Biochemist: The target is a pyrroline-5-carboxylate reductase family protein from Staphylococcus aureus.

Its sequence: MKLVFYGAGNMAQAIFTGIINSSNLDANDIYLTNKSNEQALKAFAEKLGVNYSYDDATLLKDADYVFLGTKPHDFDALATRIKPHITKDNCFISIMAGIPIDYIKQQLECQNPVARII

The starting minibinder, 93 residues long: GTLTISQKDRRGRTMTLTVEIPDAFINDENFRLILYPALEYAVRRAVFGGGESLEDILKIAENNPAARAEFRAALRKERRQAERWFARLAANQ

Computed backbone of the complex, before any changes:
């Protein structure tokens, strides 16, 4: 099971550390990314033993769950950027406040399953 | 379906977790692996206050045995509620 996290705020960290600590998933199956500050992302990923990438095609290929955890005002730009790389097998989980599921589907231009955990 | 979990802390503040899922997730065991850590985080925030980070929240918990007991009781309660919610959704499929 491959998990991809767009953003690594407090909720995202609670989710992937909780999954790792319960031994339900190998840390190597977790991929983190952020908007900028690659040095901080690399250091954080190395500390936790998880992967990081800035290549959307690499991130979304074979990804089972894709967590949308950017700041809400950054979502439209994220959606535009990742839209061409979405595969039919991607399930999205939004942890962004204030952005409803229908808007997420509209911006991603996909019929993929979307859940919200806020 | 939609689940809202509300927890009052010792000072009466309400902390919520809202979960909206499509039908595809109702019987998805992998989604449960995702949800329960999120639920635990929401309960931890409610019991230990609105700490700035998970690290800060855990540090507070280390030094407060009564709050740890309250956290475990609240977590058991909310996990039972989530399981009942999943069961109701599955029965309606």
């Amino acid at each position: 099971m491959k998990l991809v996290f767009y953003g690594a705020g407090n909720m995202a960290q609670a989710i992937f550390t909780g999954i790792i600590n319960s031994s339900n998933l190998d840390a190597n199956d977790i991929y983190l990314t952020n908007k900028s500050n690659e040095q901080a992302l690399k250091a954080f990923a190395e500390k936790l033993g998880v992967n990081y990438s800035y290549d959307d095609a690499t991130l979304l290929k074979d990804a089972d769950y894709v967590f949308l955890g950017t700041k809400p005002h950054d979502f439209d730009a994220l959606a535009t950027r990742i839209k061409p790389h979405i595969t039919k097998d991607n399930c999205f989980i939004s942890i962004m406040a204030g952005i409803p599921i229908d808007y997420i589907k509209q911006q991603l231009e996909c019929q993929n399953p979307v859940a919200r955990i806020i | 379906g939609t689940l809202t979990i509300s927890q009052k802390d010792r000072r009466g503040r309400t902390m919520t977790l809202t979960v909206e899922i499509p039908d595809a997730f109702i019987n998805d065991e992998n989604f449960r692996l995702i949800l329960y850590p999120a639920l635990e985080y929401a309960v931890r925030r409610a019991v230990f206050g609105g700490g700035e980070s998970l690290e800060d929240i855990l540090k507070i918990a280390e030094n407060n045995p009564a709050a740890r007991a309250e956290f475990r009781a609240a977590l058991r309660k909310e996990r039972r509620q989530a399981e009942r919610w999943f069961a109701r959704l599955a029965a309606n499929q």

Where is the site?

Structural biologist: It spans a largely hydrophobic face of helices and strands. The binder's second strand pairs with the target backbone at R116 and I118, while its first helix lies across target I15, Y65, F67 and I93. Every structure and binding outcome here is computed, not measured.

Biochemist: Each round is compared with the incumbent, the best design so far. What does L58→E do?

Structural biologist: Predicted binding is essentially unchanged. Neither residue makes lasting contact with the target from this spot in the binder's second helix, and the starting design stays.

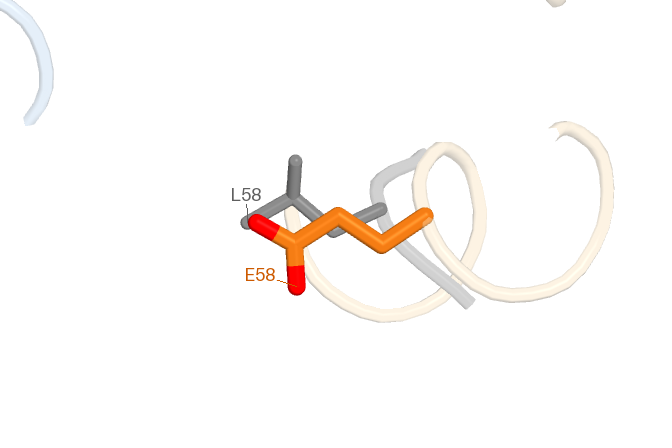
L58→E, with the old side chain gray and the new one orange; target residues, otherwise blue, are too distant to appear. Only one of the repeated predictions is pictured each time, with dashes for its possible hydrogen bonds; the description keeps to bonds found in a majority of the models.

Biochemist: And T18→E, in the second strand?

Structural biologist: It is computed to be neutral, so it is not kept. The backbone hydrogen bond to target I118 persists, and glutamate adds a salt bridge to target R116. However, binder E20 stops resting against that arginine, which may offset the gain.

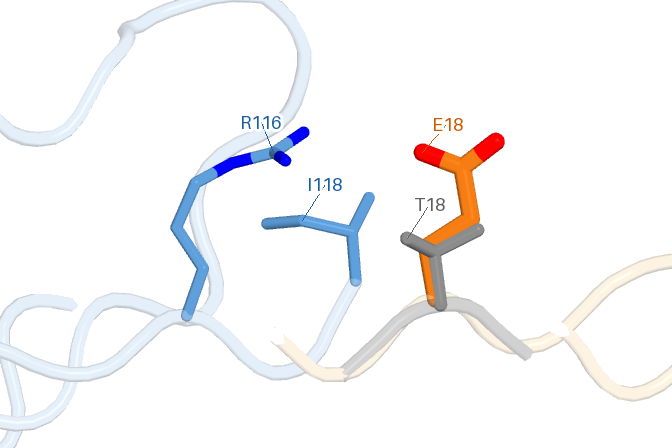
T18→E with target R116 and I118.

Biochemist: What about its neighbor, V19→I?

Structural biologist: That design is predicted to bind far more weakly and is dropped. Valine sits against target I117, but with isoleucine the binder cannot be placed reliably. The extra carbon might crowd the paired strands, though there are no dependable contacts to confirm it.

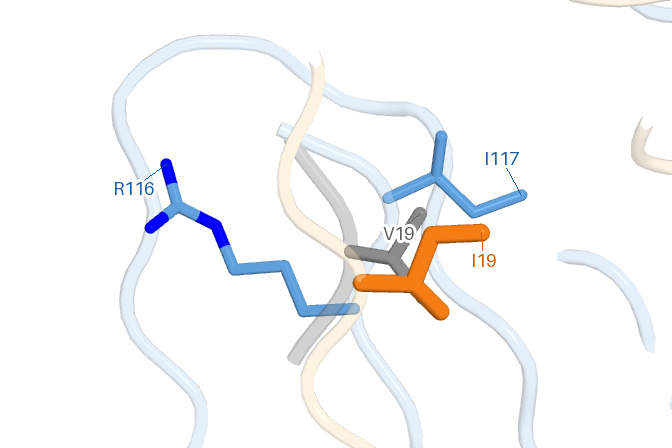
V19→I with target R116 and I117.

Biochemist: How does L17→V + L33→I fare?

Structural biologist: The pair is predicted to weaken binding, so the incumbent stays. On the strand, L17 leans on target I117, whereas the shorter valine only grazes I117 and I118. In the first helix, I33 keeps leucine's contact with target N24 and adds target I19. Lost reach at 17 is a plausible cause, but the mutations are not separated.

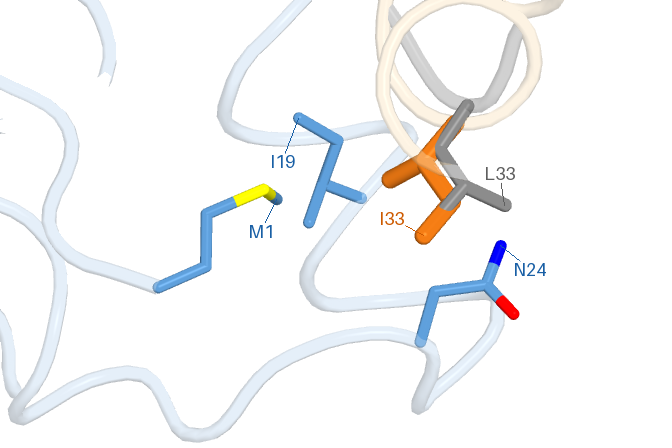
L33→I with target M1, I19 and N24.

Biochemist: And L17→F + P37→F?

Structural biologist: This design is predicted to bind more tightly and becomes the incumbent. F17 retains target I117 and also reaches M11. Position 37, in the first helix, shifts from target I15 and G18 to G18 and I19. Binder F31 and A38 gain contacts with target A115 and I117, respectively. Larger hydrophobic groups may fill the interface better, and removing proline may steady the helix, but neither mutation can take sole credit.

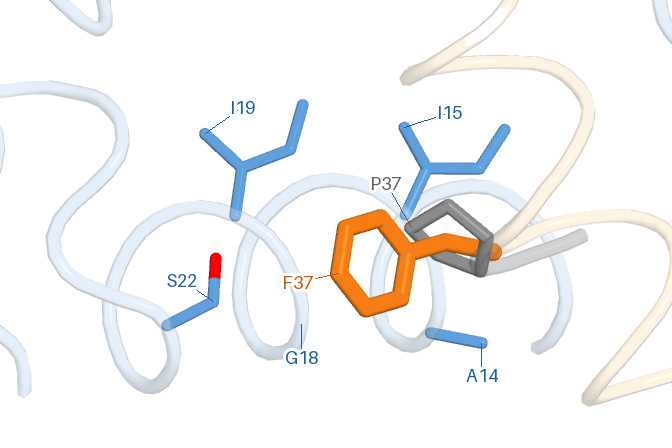
P37→F with target A14, I15, G18, I19 and S22.

Biochemist: With both phenylalanines carried forward, what does E20→G + A38→S do?

Structural biologist: It is computed to be unfavorable and is set aside. Glycine preserves the strand's backbone bond to target R116 but loses the salt bridge and the packing against I101 and R116. In the first helix, serine puts a hydroxyl beside target I15 and I117 and loses alanine's contact with M11. Either change could be costly.

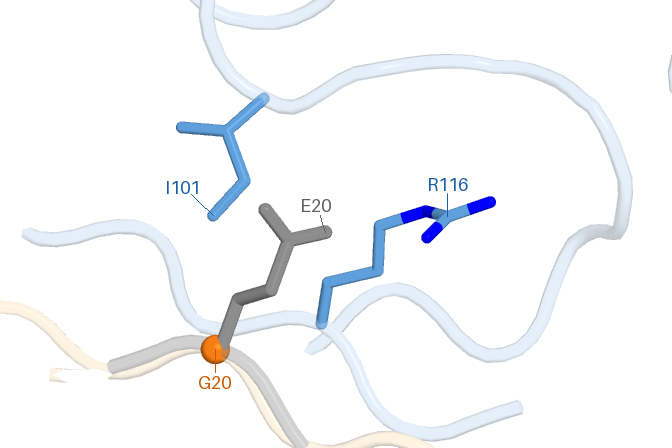
E20→G with target I101 and R116.

Biochemist: What about E20→Q + L35→I?

Structural biologist: Weaker binding is predicted, so neither is kept. Glutamine still hydrogen-bonds to target R116, but lacks the charge for a salt bridge and no longer meets I101. In the first helix, I35 settles against target I117, which leucine only brushed, while binder F31 loses that contact. The charge may matter, though this round does not isolate it.

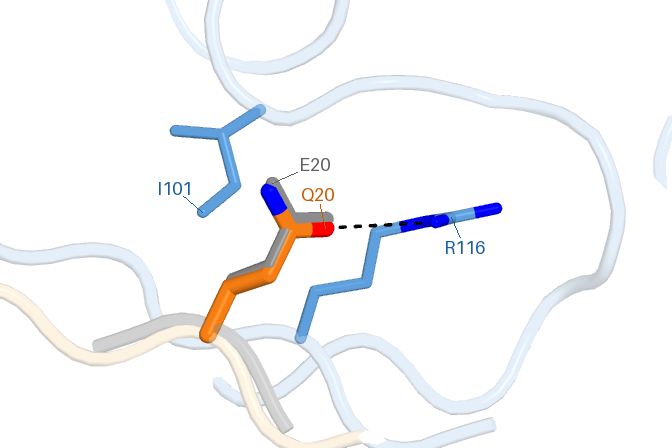
E20→Q with target I101 and R116.

Biochemist: And I34→A, in the first helix?

Structural biologist: It is predicted to weaken binding, and isoleucine stays. I34 spans target I15, Y65, F67 and I93, while alanine reaches only F67. Binder A38 also loses target I117. A methyl group probably leaves this hydrophobic patch underfilled.

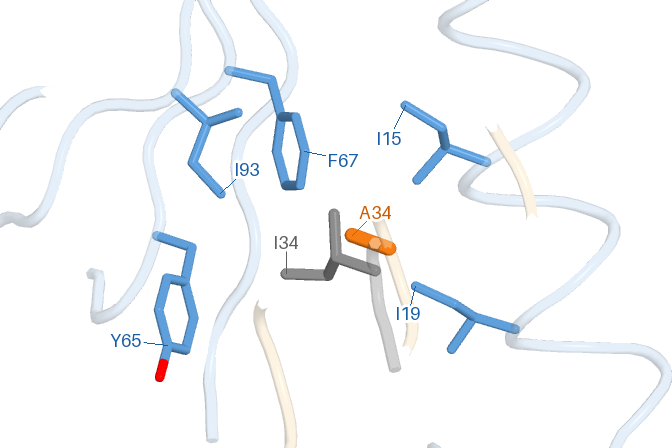
I34→A with target I15, I19, Y65, F67 and I93.

Biochemist: What does F37→A do?

Structural biologist: Predicted binding holds about level, and the incumbent keeps F37. Alanine touches target I15 instead of G18 and I19, while binder I34 loses target I15 and A38 loses target M11. The ring seems dispensable, suggesting that the earlier gain comes from F17, from removing proline, or both.

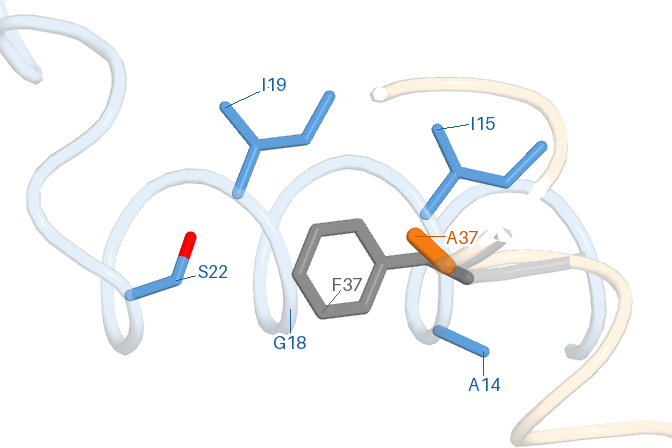
F37→A with target A14, I15, G18, I19 and S22.

Biochemist: And L33→Q?

Structural biologist: It makes little computed difference, so leucine remains. Glutamine only skims target N24, where leucine makes fuller contact, so that contact probably contributes little.

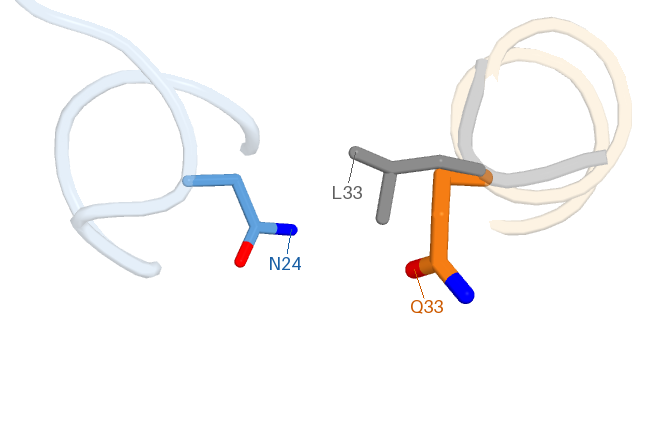
L33→Q with target N24.

Biochemist: How about P22→F + S53→K, both in loops?

Structural biologist: Together they are computed to be neutral and are not adopted. Phenylalanine trades proline's contacts with target P113, V114 and A115 for I101 and K105, perhaps an even exchange. Lysine, like serine, hardly reaches target N10.

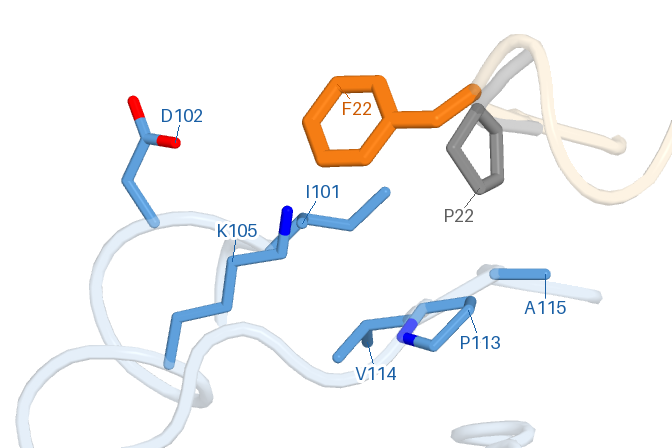
P22→F with target I101, K105, P113, V114 and A115.

Biochemist: And A38→W + S53→Y?

Structural biologist: That design is predicted to bind more weakly and is discarded. Tryptophan meets target M11, I15 and I117, just as alanine does, and tyrosine only brushes N10. Along the binder's strand, V19 gains packing on target I117, but F17 loses it, T18 loses packing on target I118, and E20 loses its salt bridge. The bulky ring may be displacing the strand.

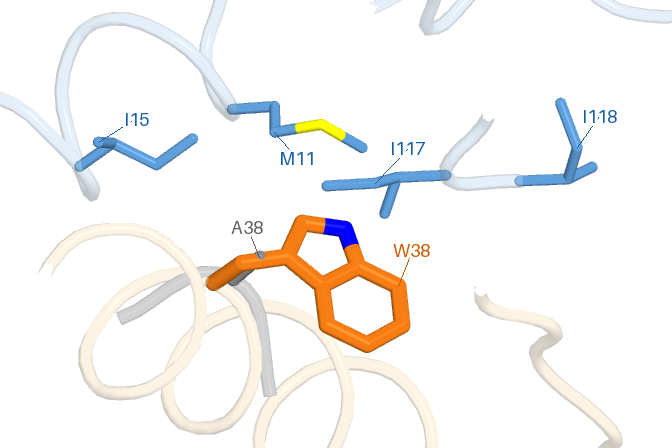
A38→W with target M11, I15, I117 and I118.

Biochemist: What about S53→E alone?

Structural biologist: No real change in binding is predicted, so serine stays. Its marginal contact with target N10 disappears with glutamate, apparently at little cost.

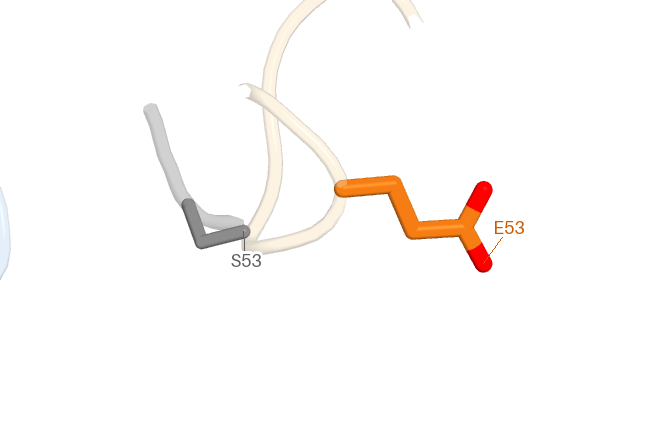
S53→E, with the old binder overlaid on the new pose and no target residue near enough to draw.

Biochemist: And D28→Y, in the loop before the first helix?

Structural biologist: The mutation is computed to be unfavorable and is not kept. Aspartate rests against target Y65 and hydrogen-bonds to it, whereas tyrosine finds no stable partner. Binder P22 and A24 also lose target A115 and P113, respectively, so the short polar side chain may help position this loop.

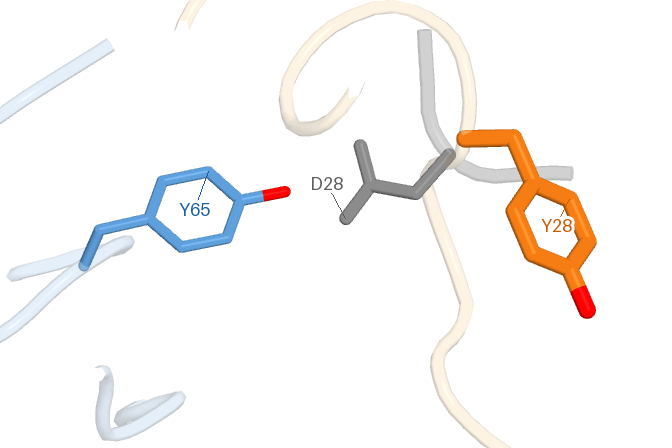
D28→Y with target Y65.

Biochemist: How does T18→I + V19→D fare?

Structural biologist: It is predicted to weaken binding, leaving the incumbent in place. D19 forms a salt bridge with target R116, which valine scarcely touches, but binder E20 loses both its salt bridge and its backbone bond there. The backbone bond to target I118 passes from binder position 18 to F17, and I18 merely grazes R116. This suggests that the strand pairing slips.

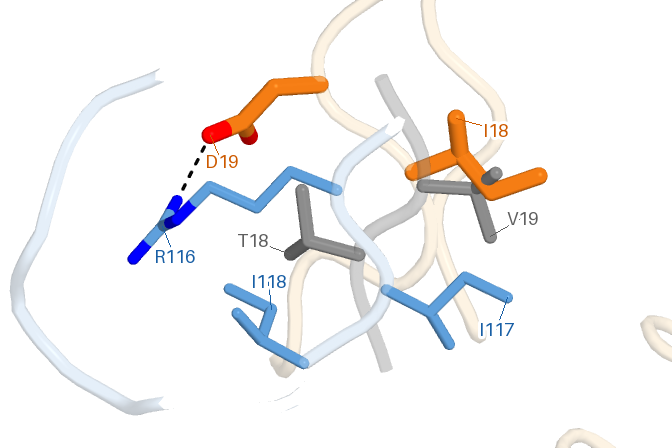
T18→I + V19→D with target R116, I117 and I118.

Biochemist: And P22→E?

Structural biologist: It is predicted to strengthen binding and joins the incumbent. Proline lies against target P113, V114 and A115. Glutamate instead reaches target I101 and K105, forms a salt bridge with K105, and hydrogen-bonds to the V114 backbone through both its own backbone and its side chain. Binder I21 also gains target A115, though T18 loses packing on I118. Phenylalanine reaches I101 and K105 too, without a gain in its paired round, so the polar bonds probably make the difference.

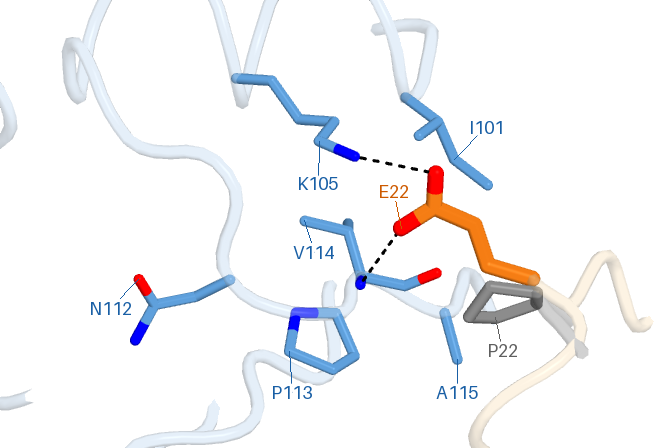
P22→E with target I101, K105, P113, V114 and A115.

Biochemist: Which design is best overall?

Structural biologist: The one carrying L17→F + P22→E + P37→F. It is predicted to bind more tightly than the start, with a confidently modelled interface.

Its sequence: GTLTISQKDRRGRTMTFTVEIEDAFINDENFRLILYFALEYAVRRAVFGGGESLEDILKIAENNPAARAEFRAALRKERRQAERWFARLAANQ

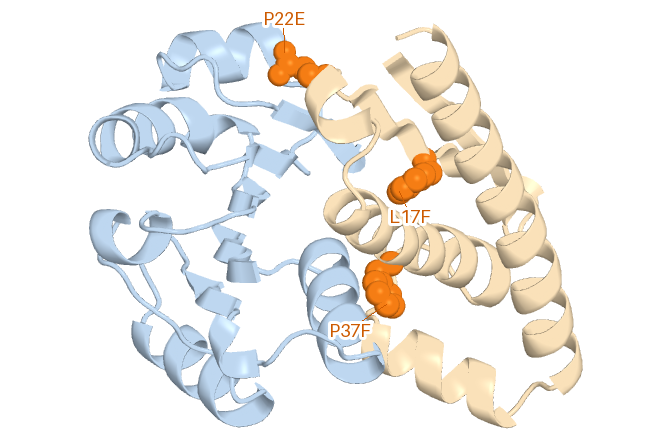
The final complex, with the target pale blue, the binder pale orange and side chains that differ from the start as orange spheres.

Biochemist: So what does this target want from a binder?

Structural biologist: The predictions favor backbone pairing along target V114, R116 and I118, with glutamates at binder positions 20 and 22 facing target R116 and K105, and a short polar D28 bonding to target Y65. They also favor hydrophobic coverage, with binder I34 filling the patch around target F67 and probably a large residue at 17 reaching target M11 and I117. Binder F25, F31 and Y41 add aromatic contacts, though no round tests them. Positions 33, 37, 53 and 58 each tolerate a substitution.

They disfavor isoleucine at 19 most strongly, and also alanine at 34 and tyrosine at 28. Less certainly, since those mutations come in pairs, they argue against removing the charge at 20, putting a bulky or polar residue at 38, or gaining a salt bridge at the expense of the strand pairing.